The starting design is a 125-residue nanobody that sits against a helical surface of HxsD, a His-Xaa-Ser system protein from Flavobacteriaceae. Structures and binding effects alike are a computer model's estimates, not measurements.

Target sequence: MDKNLALFTQINSLSYWLLQESNFKSSVSLDATDDSFFISIKDGLESIYKHHIEDFSKKDQRFLRIELSSIVSHLLQIKRSVQKHKQAS

Starting nanobody: EVQLVESGGGLVQPGGSLRLSCAASRFTLSDGDNYWVRQAPGKGLEWVSEIDKDGGDTKYPDSVKGRFTISRDNAKNTLYLQMNSLRPEDTAVYYCAAIGIVEDDDGEEFLVLYRGQGTLVTVSS

Residues are numbered sequentially along each chain, not by an antibody scheme. The binder's CDR3 lays I99 and the stretch from F110 to L113 across the target helices bearing L7 to L14 and R65 to L76, while its D104 and D106 pair with target K79. Alongside, binder Y35, W47, E50 and K59 gather around target R62, and D33 in CDR1 forms a salt bridge with target K3. This is the initial working design, and it is replaced whenever a new design outperforms it.

The first design carries F110M in CDR3, where the phenylalanine ring rests against target Q10, L14, V72 and L76. It scores below the working design. Methionine still reaches Q10, L14 and L76, but not V72. Elsewhere, binder V37 meets target I66, while binder D106 and V112 lose target K79 and S73, respectively. A flexible chain probably fills this largely hydrophobic patch less well than a broad ring.

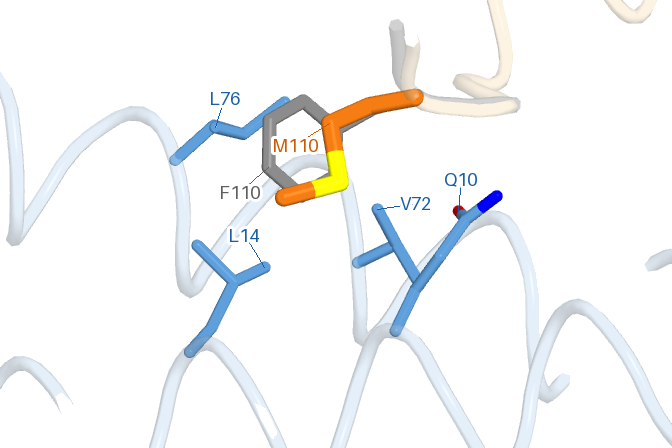
Binder edit F110M, with the old side chain in gray, the new one in orange, and target Q10, L14, V72 and L76 in blue. The close-ups each come from a single predicted structure, whose polar contacts are dashed; the description keeps to bonds found in a majority of the models.

L113D replaces a CDR3 leucine that lies against target I66, S69 and S70 and hydrogen-bonds through its backbone to target S73. The predicted effect is strongly negative, and the model cannot place the binder with confidence. A likely reason is the cost of pushing a charged carboxylate, which prefers water, into a spot that held a nonpolar side chain.

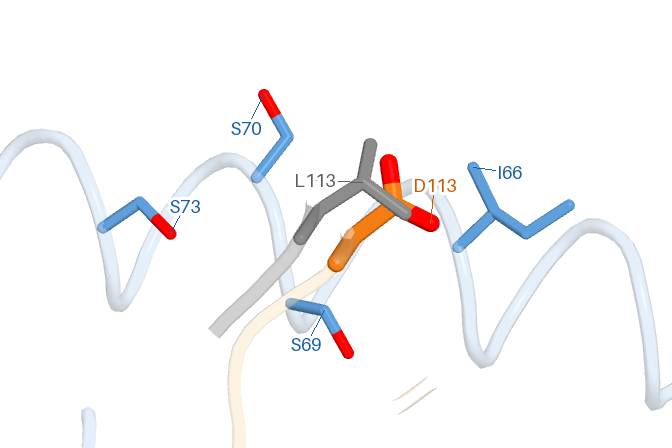
Binder edit L113D beside target I66, S69, S70 and S73.

F110T puts a small, polar residue in place of the ring that covers target Q10, L14, V72 and L76. This design scores far below the working design. No reliable binding arrangement emerges, plausibly because threonine is too short to span the patch between the target helices.

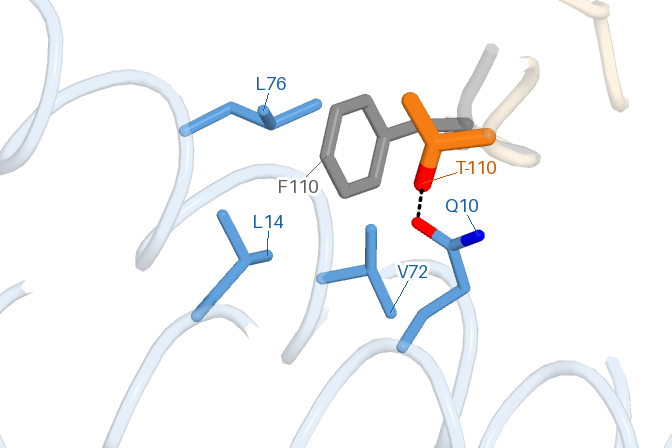
Binder edit F110T with target Q10, L14, V72 and L76.

D106L exchanges a CDR3 aspartate, salt-bridged to target K79, for leucine. The predicted effect is about neutral, and the edit is not kept. Leucine finds no lasting partner on the target, while binder V37 gains contact with target I66. The bridge may be worth little, as is common for charge pairs exposed to water.

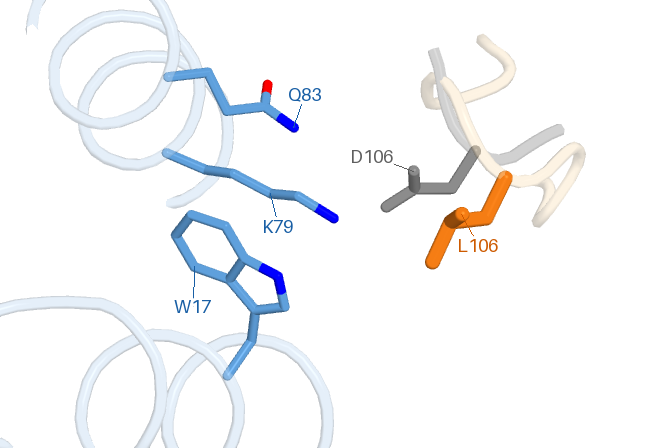
Binder edit D106L near target W17, K79 and Q83.

The next design has V112Q, at a CDR3 valine that touches target S73. It underperforms in silico, and its position on the target is too uncertain to assign contacts. Valine favors an extended backbone, so it may help align the neighboring binder residues in a way that the longer, more flexible glutamine does not.

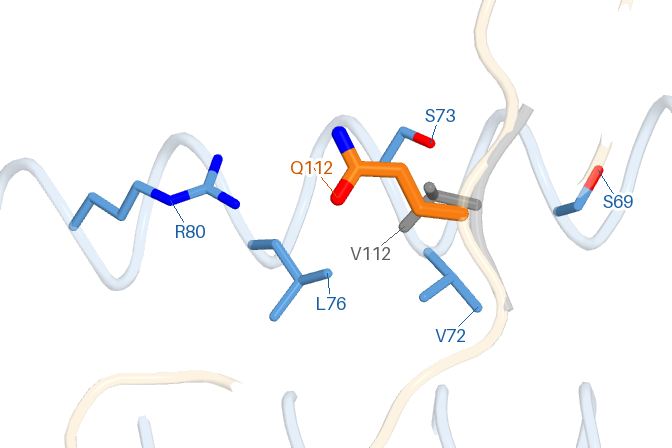
Binder edit V112Q among target S69, V72, S73, L76 and R80.

In CDR2, E50D shortens a glutamate that leans on target R62 and forms salt bridges with both R62 and R65. The design scores about level with the working design, which keeps E50. Aspartate holds on to R62 but not R65. Binder Y35 also loses its hydrogen bond to R65, and binder W47 its packing against target D60. This polar network appears to have some slack, at least while the pairing with R62 survives.

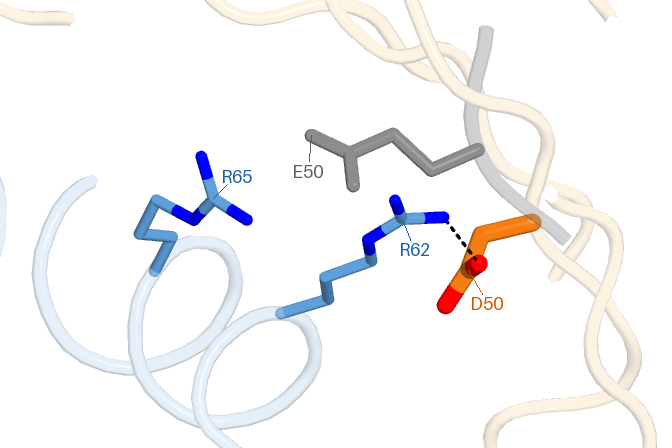
Binder edit E50D facing target R62 and R65.

I99F, E109D and L113N come together in CDR3. Beforehand, I99 contacts target R65 and S69, E109 only grazes target Q10, and L113 sits on target I66, S69 and S70 with its backbone bonded to S73. The combination is expected to hurt badly, and it yields no trustworthy model of the complex. A polar residue at 113 is a plausible cause, given L113D, but the edits cannot be separated.

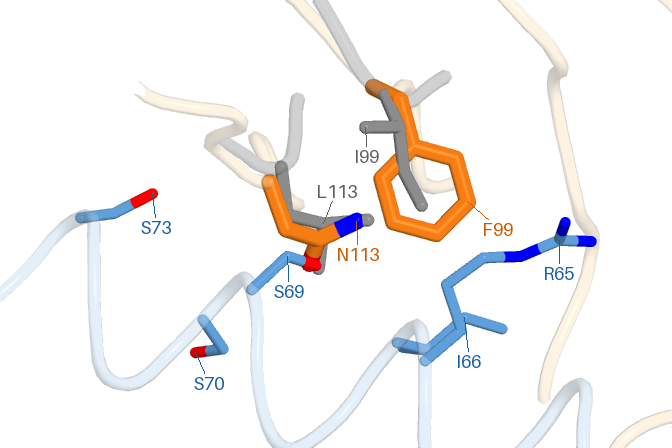
Binder edits L113N and I99F with target R65, I66, S69, S70 and S73.

I101T changes a CDR3 isoleucine that has no consistent contact with the target. It outperforms the working design in silico and is carried forward. Threonine makes no consistent contact either, so the interface does not explain the gain. One possibility is that a smaller, more polar residue better suits the loop's shape or its exposure to water.

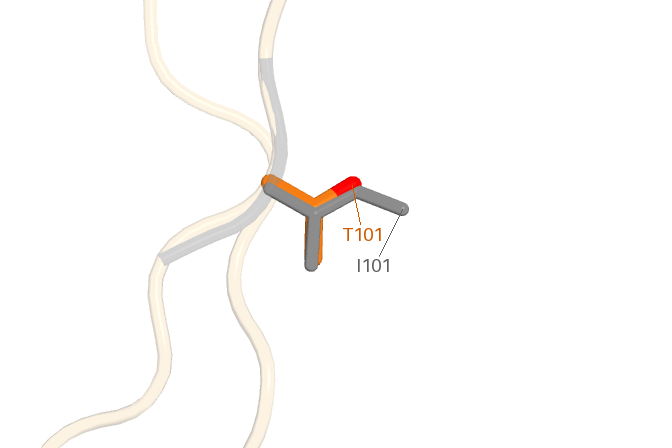
Binder edit I101T, with no target residue close enough to draw.

With T101 in place, L113F introduces an aromatic ring where leucine meets target I66, S69 and S70 and makes its backbone bond to S73. The design scores far below the working design and has no dependable placement on the target. Since phenylalanine is also hydrophobic, the trouble is probably shape: a larger, flat ring may not fit so close to the helix.

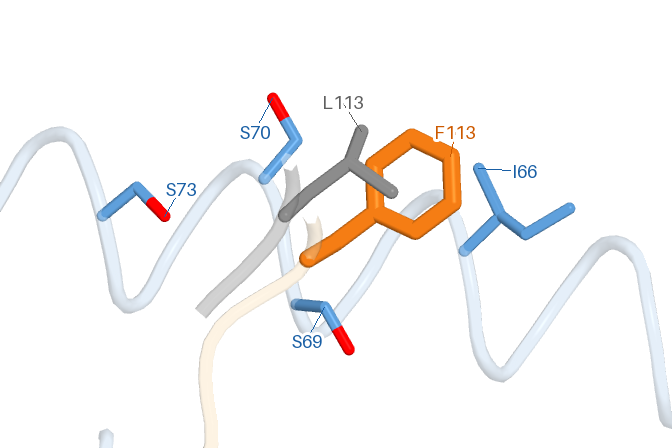
Binder edit L113F beside target I66, S69, S70 and S73.

F110T is now made in the T101 background, again removing the ring from target Q10, L14, V72 and L76. The predicted effect is strongly negative, and the bound arrangement is uncertain. Whatever T101 contributes, it does not appear to make up for a small side chain at 110.

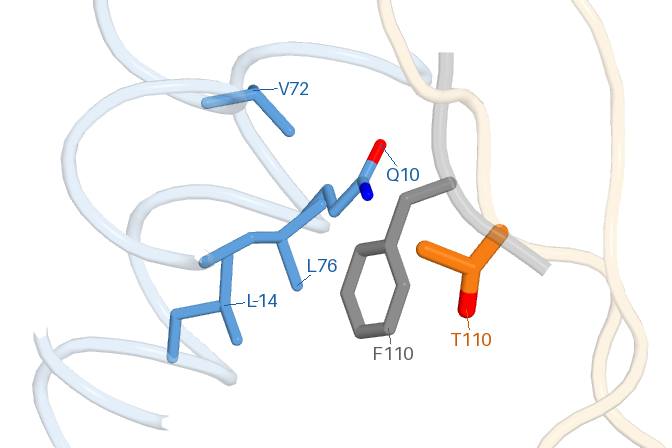
Binder edit F110T shown against target Q10, L14, V72 and L76.

Another design combines I99Y, F110V and L111N. In the working design, I99 touches target R65 and S69, F110 covers the patch around target L14 and L76, and L111 rests on target L7 while its backbone hydrogen-bonds to Q10. The set underperforms by a wide margin in silico, leaving no contacts that can be trusted. Reducing the hydrophobic surface at both 110 and 111 is a likely cause, although the bulky tyrosine could also contribute.

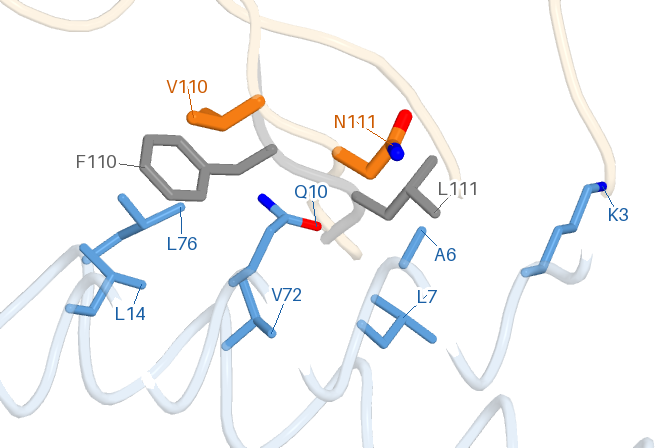
Binder edits L111N and F110V with target K3, A6, L7, Q10, L14, V72 and L76.

F110Q offers an amide to target Q10, L14, V72 and L76 in place of the phenyl ring. The edit is expected to hurt greatly, and the model settles on no convincing complex. Glutamine is close to methionine in length, yet its penalty is larger, suggesting that this site needs nonpolar surface as well as reach.

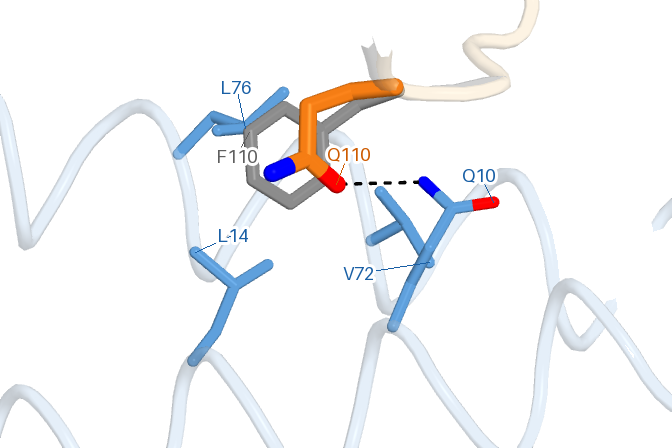
Binder edit F110Q next to target Q10, L14, V72 and L76.

L29F, F110W and L111I are made together. L29, in CDR1, has no stable target contact; F110 lies on target Q10, L14, V72 and L76; and L111 touches target L7 and bonds through its backbone to Q10. This design scores above the working design, and all three edits are kept.

F29 likewise stays off the target. W110 contacts target Q10, S13, L14 and L76, though not V72, and I111 retains the leucine's interactions while also pressing against Q10. The backbone of binder E109 gains a hydrogen bond to Q10, and binder D33 loses its bridge to target K3. A broader ring and a closer fit around Q10 could explain the gain, but no single edit can be credited.

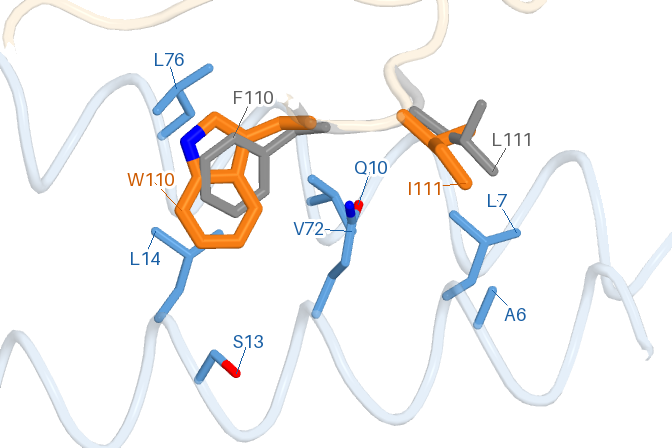
Binder edits F110W and L111I with target A6, L7, Q10, S13, L14, V72 and L76.

I99V trims a carbon from the CDR3 isoleucine, which at this stage rests against target R65. The predicted effect is negative. Valine only brushes target R65 and S69, and binder E109 loses its backbone bond to target Q10, although binder D33 picks up a salt bridge with R65. The extra reach of isoleucine seems useful for meeting the nonpolar stem of the arginine.

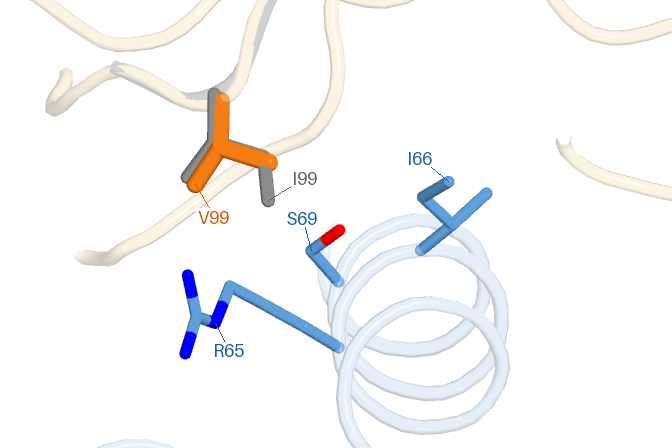
Binder edit I99V near target R65, I66 and S69.

G100P places proline at a CDR3 glycine that does not regularly touch the target. The edit is expected to help, and it joins the working design. Proline has no regular target contact itself, but binder I99 now reaches target I66, and binder W110 trades target S13 for V72. Binder V37 leaves I66, and binder D106 loses its bridge to target K79. Proline restricts the backbone, so it may hold the loop in a shape that seats these hydrophobic side chains better.

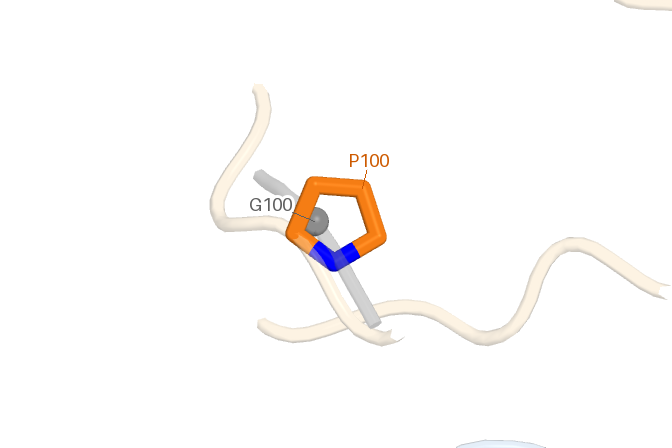
Binder edit G100P, with no target residue near enough to be shown.

L113V shortens the leucine that contacts target I66, S69 and S70 and bonds through its backbone to S73. The design falls far below the working design in silico. Valine preserves the S69, S70 and S73 interactions but misses I66. Binder K59 also leaves target R62, while binder D33 pairs with target R65. Together with the other edits at 113, this suggests a site that needs a nonpolar chain long enough to reach I66 without the bulk of a ring.

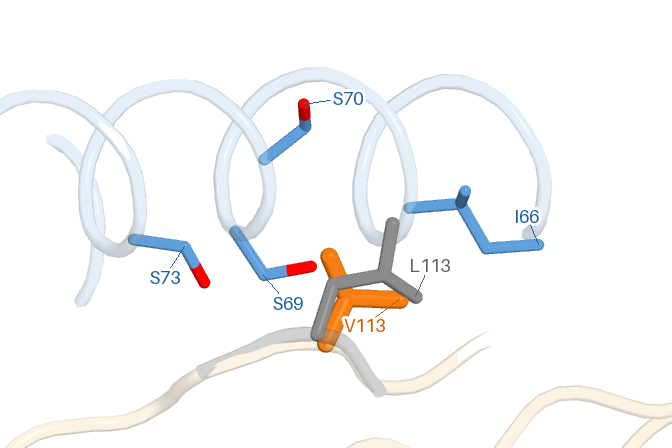
Binder edit L113V with target I66, S69, S70 and S73.

I111V removes a carbon from the isoleucine that sits on target L7 and makes a backbone hydrogen bond to Q10. The predicted effect is strongly negative, so I111 stays. Valine touches both L7 and Q10 and keeps that bond. Binder E109 loses its own backbone bond to Q10, while binder D106 gains a salt bridge with target K79 and a hydrogen bond to Q83. The loop may be seated less snugly, but the contacts do not account for so large a drop.

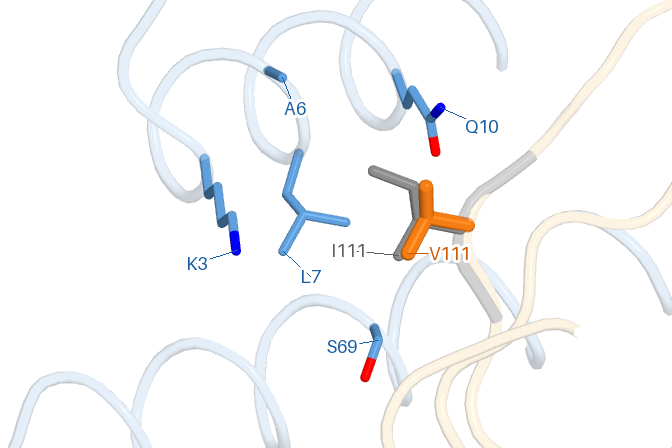
Binder edit I111V among target K3, A6, L7, Q10 and S69.

The best design overall carries L29F, G100P, I101T, F110W and L111I. It scores far above the starting design, and its interface is predicted with confidence.

Final nanobody: EVQLVESGGGLVQPGGSLRLSCAASRFTFSDGDNYWVRQAPGKGLEWVSEIDKDGGDTKYPDSVKGRFTISRDNAKNTLYLQMNSLRPEDTAVYYCAAIPTVEDDDGEEWIVLYRGQGTLVTVSS

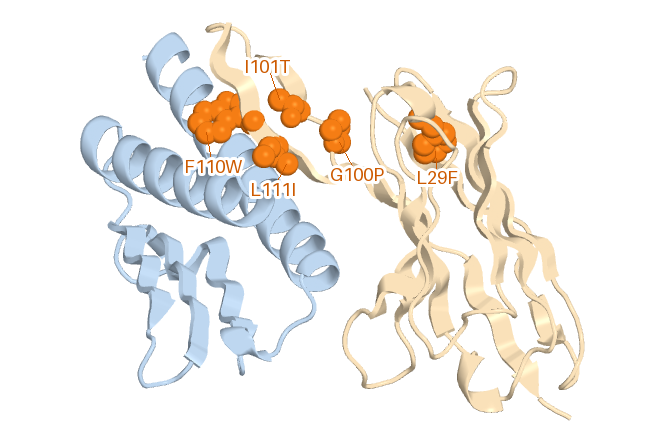
The whole final complex, with the target in pale blue, the binder in pale orange, and side chains that differ from the start as orange spheres.

Against HxsD, the predictions favor a closely fitted, hydrophobic CDR3. Binder position 110 does best with a large aromatic side chain over target Q10, L14, V72 and L76, and position 113 with leucine against target I66, S69 and S70. Isoleucine is favored over valine both at 111, on target L7, and at 99, on target R65 and I66. Backbone hydrogen bonds from binder 109 and 111 to target Q10, and from 113 to target S73, accompany this packing. Within the loop, the predictions also prefer proline at 100 and threonine at 101, perhaps for their effect on its shape, and valine over glutamine at 112.

Binder Y35, W47, E50 and K59 complete the modelled interface around target D60, R62 and R65. Either acidic residue serves at 50, and the salt bridge from binder 106 to target K79 appears dispensable. The changes to avoid, by these predictions, are small or polar residues at 110, a charge or a ring at 113, and shortening to valine at 99, 111 or 113.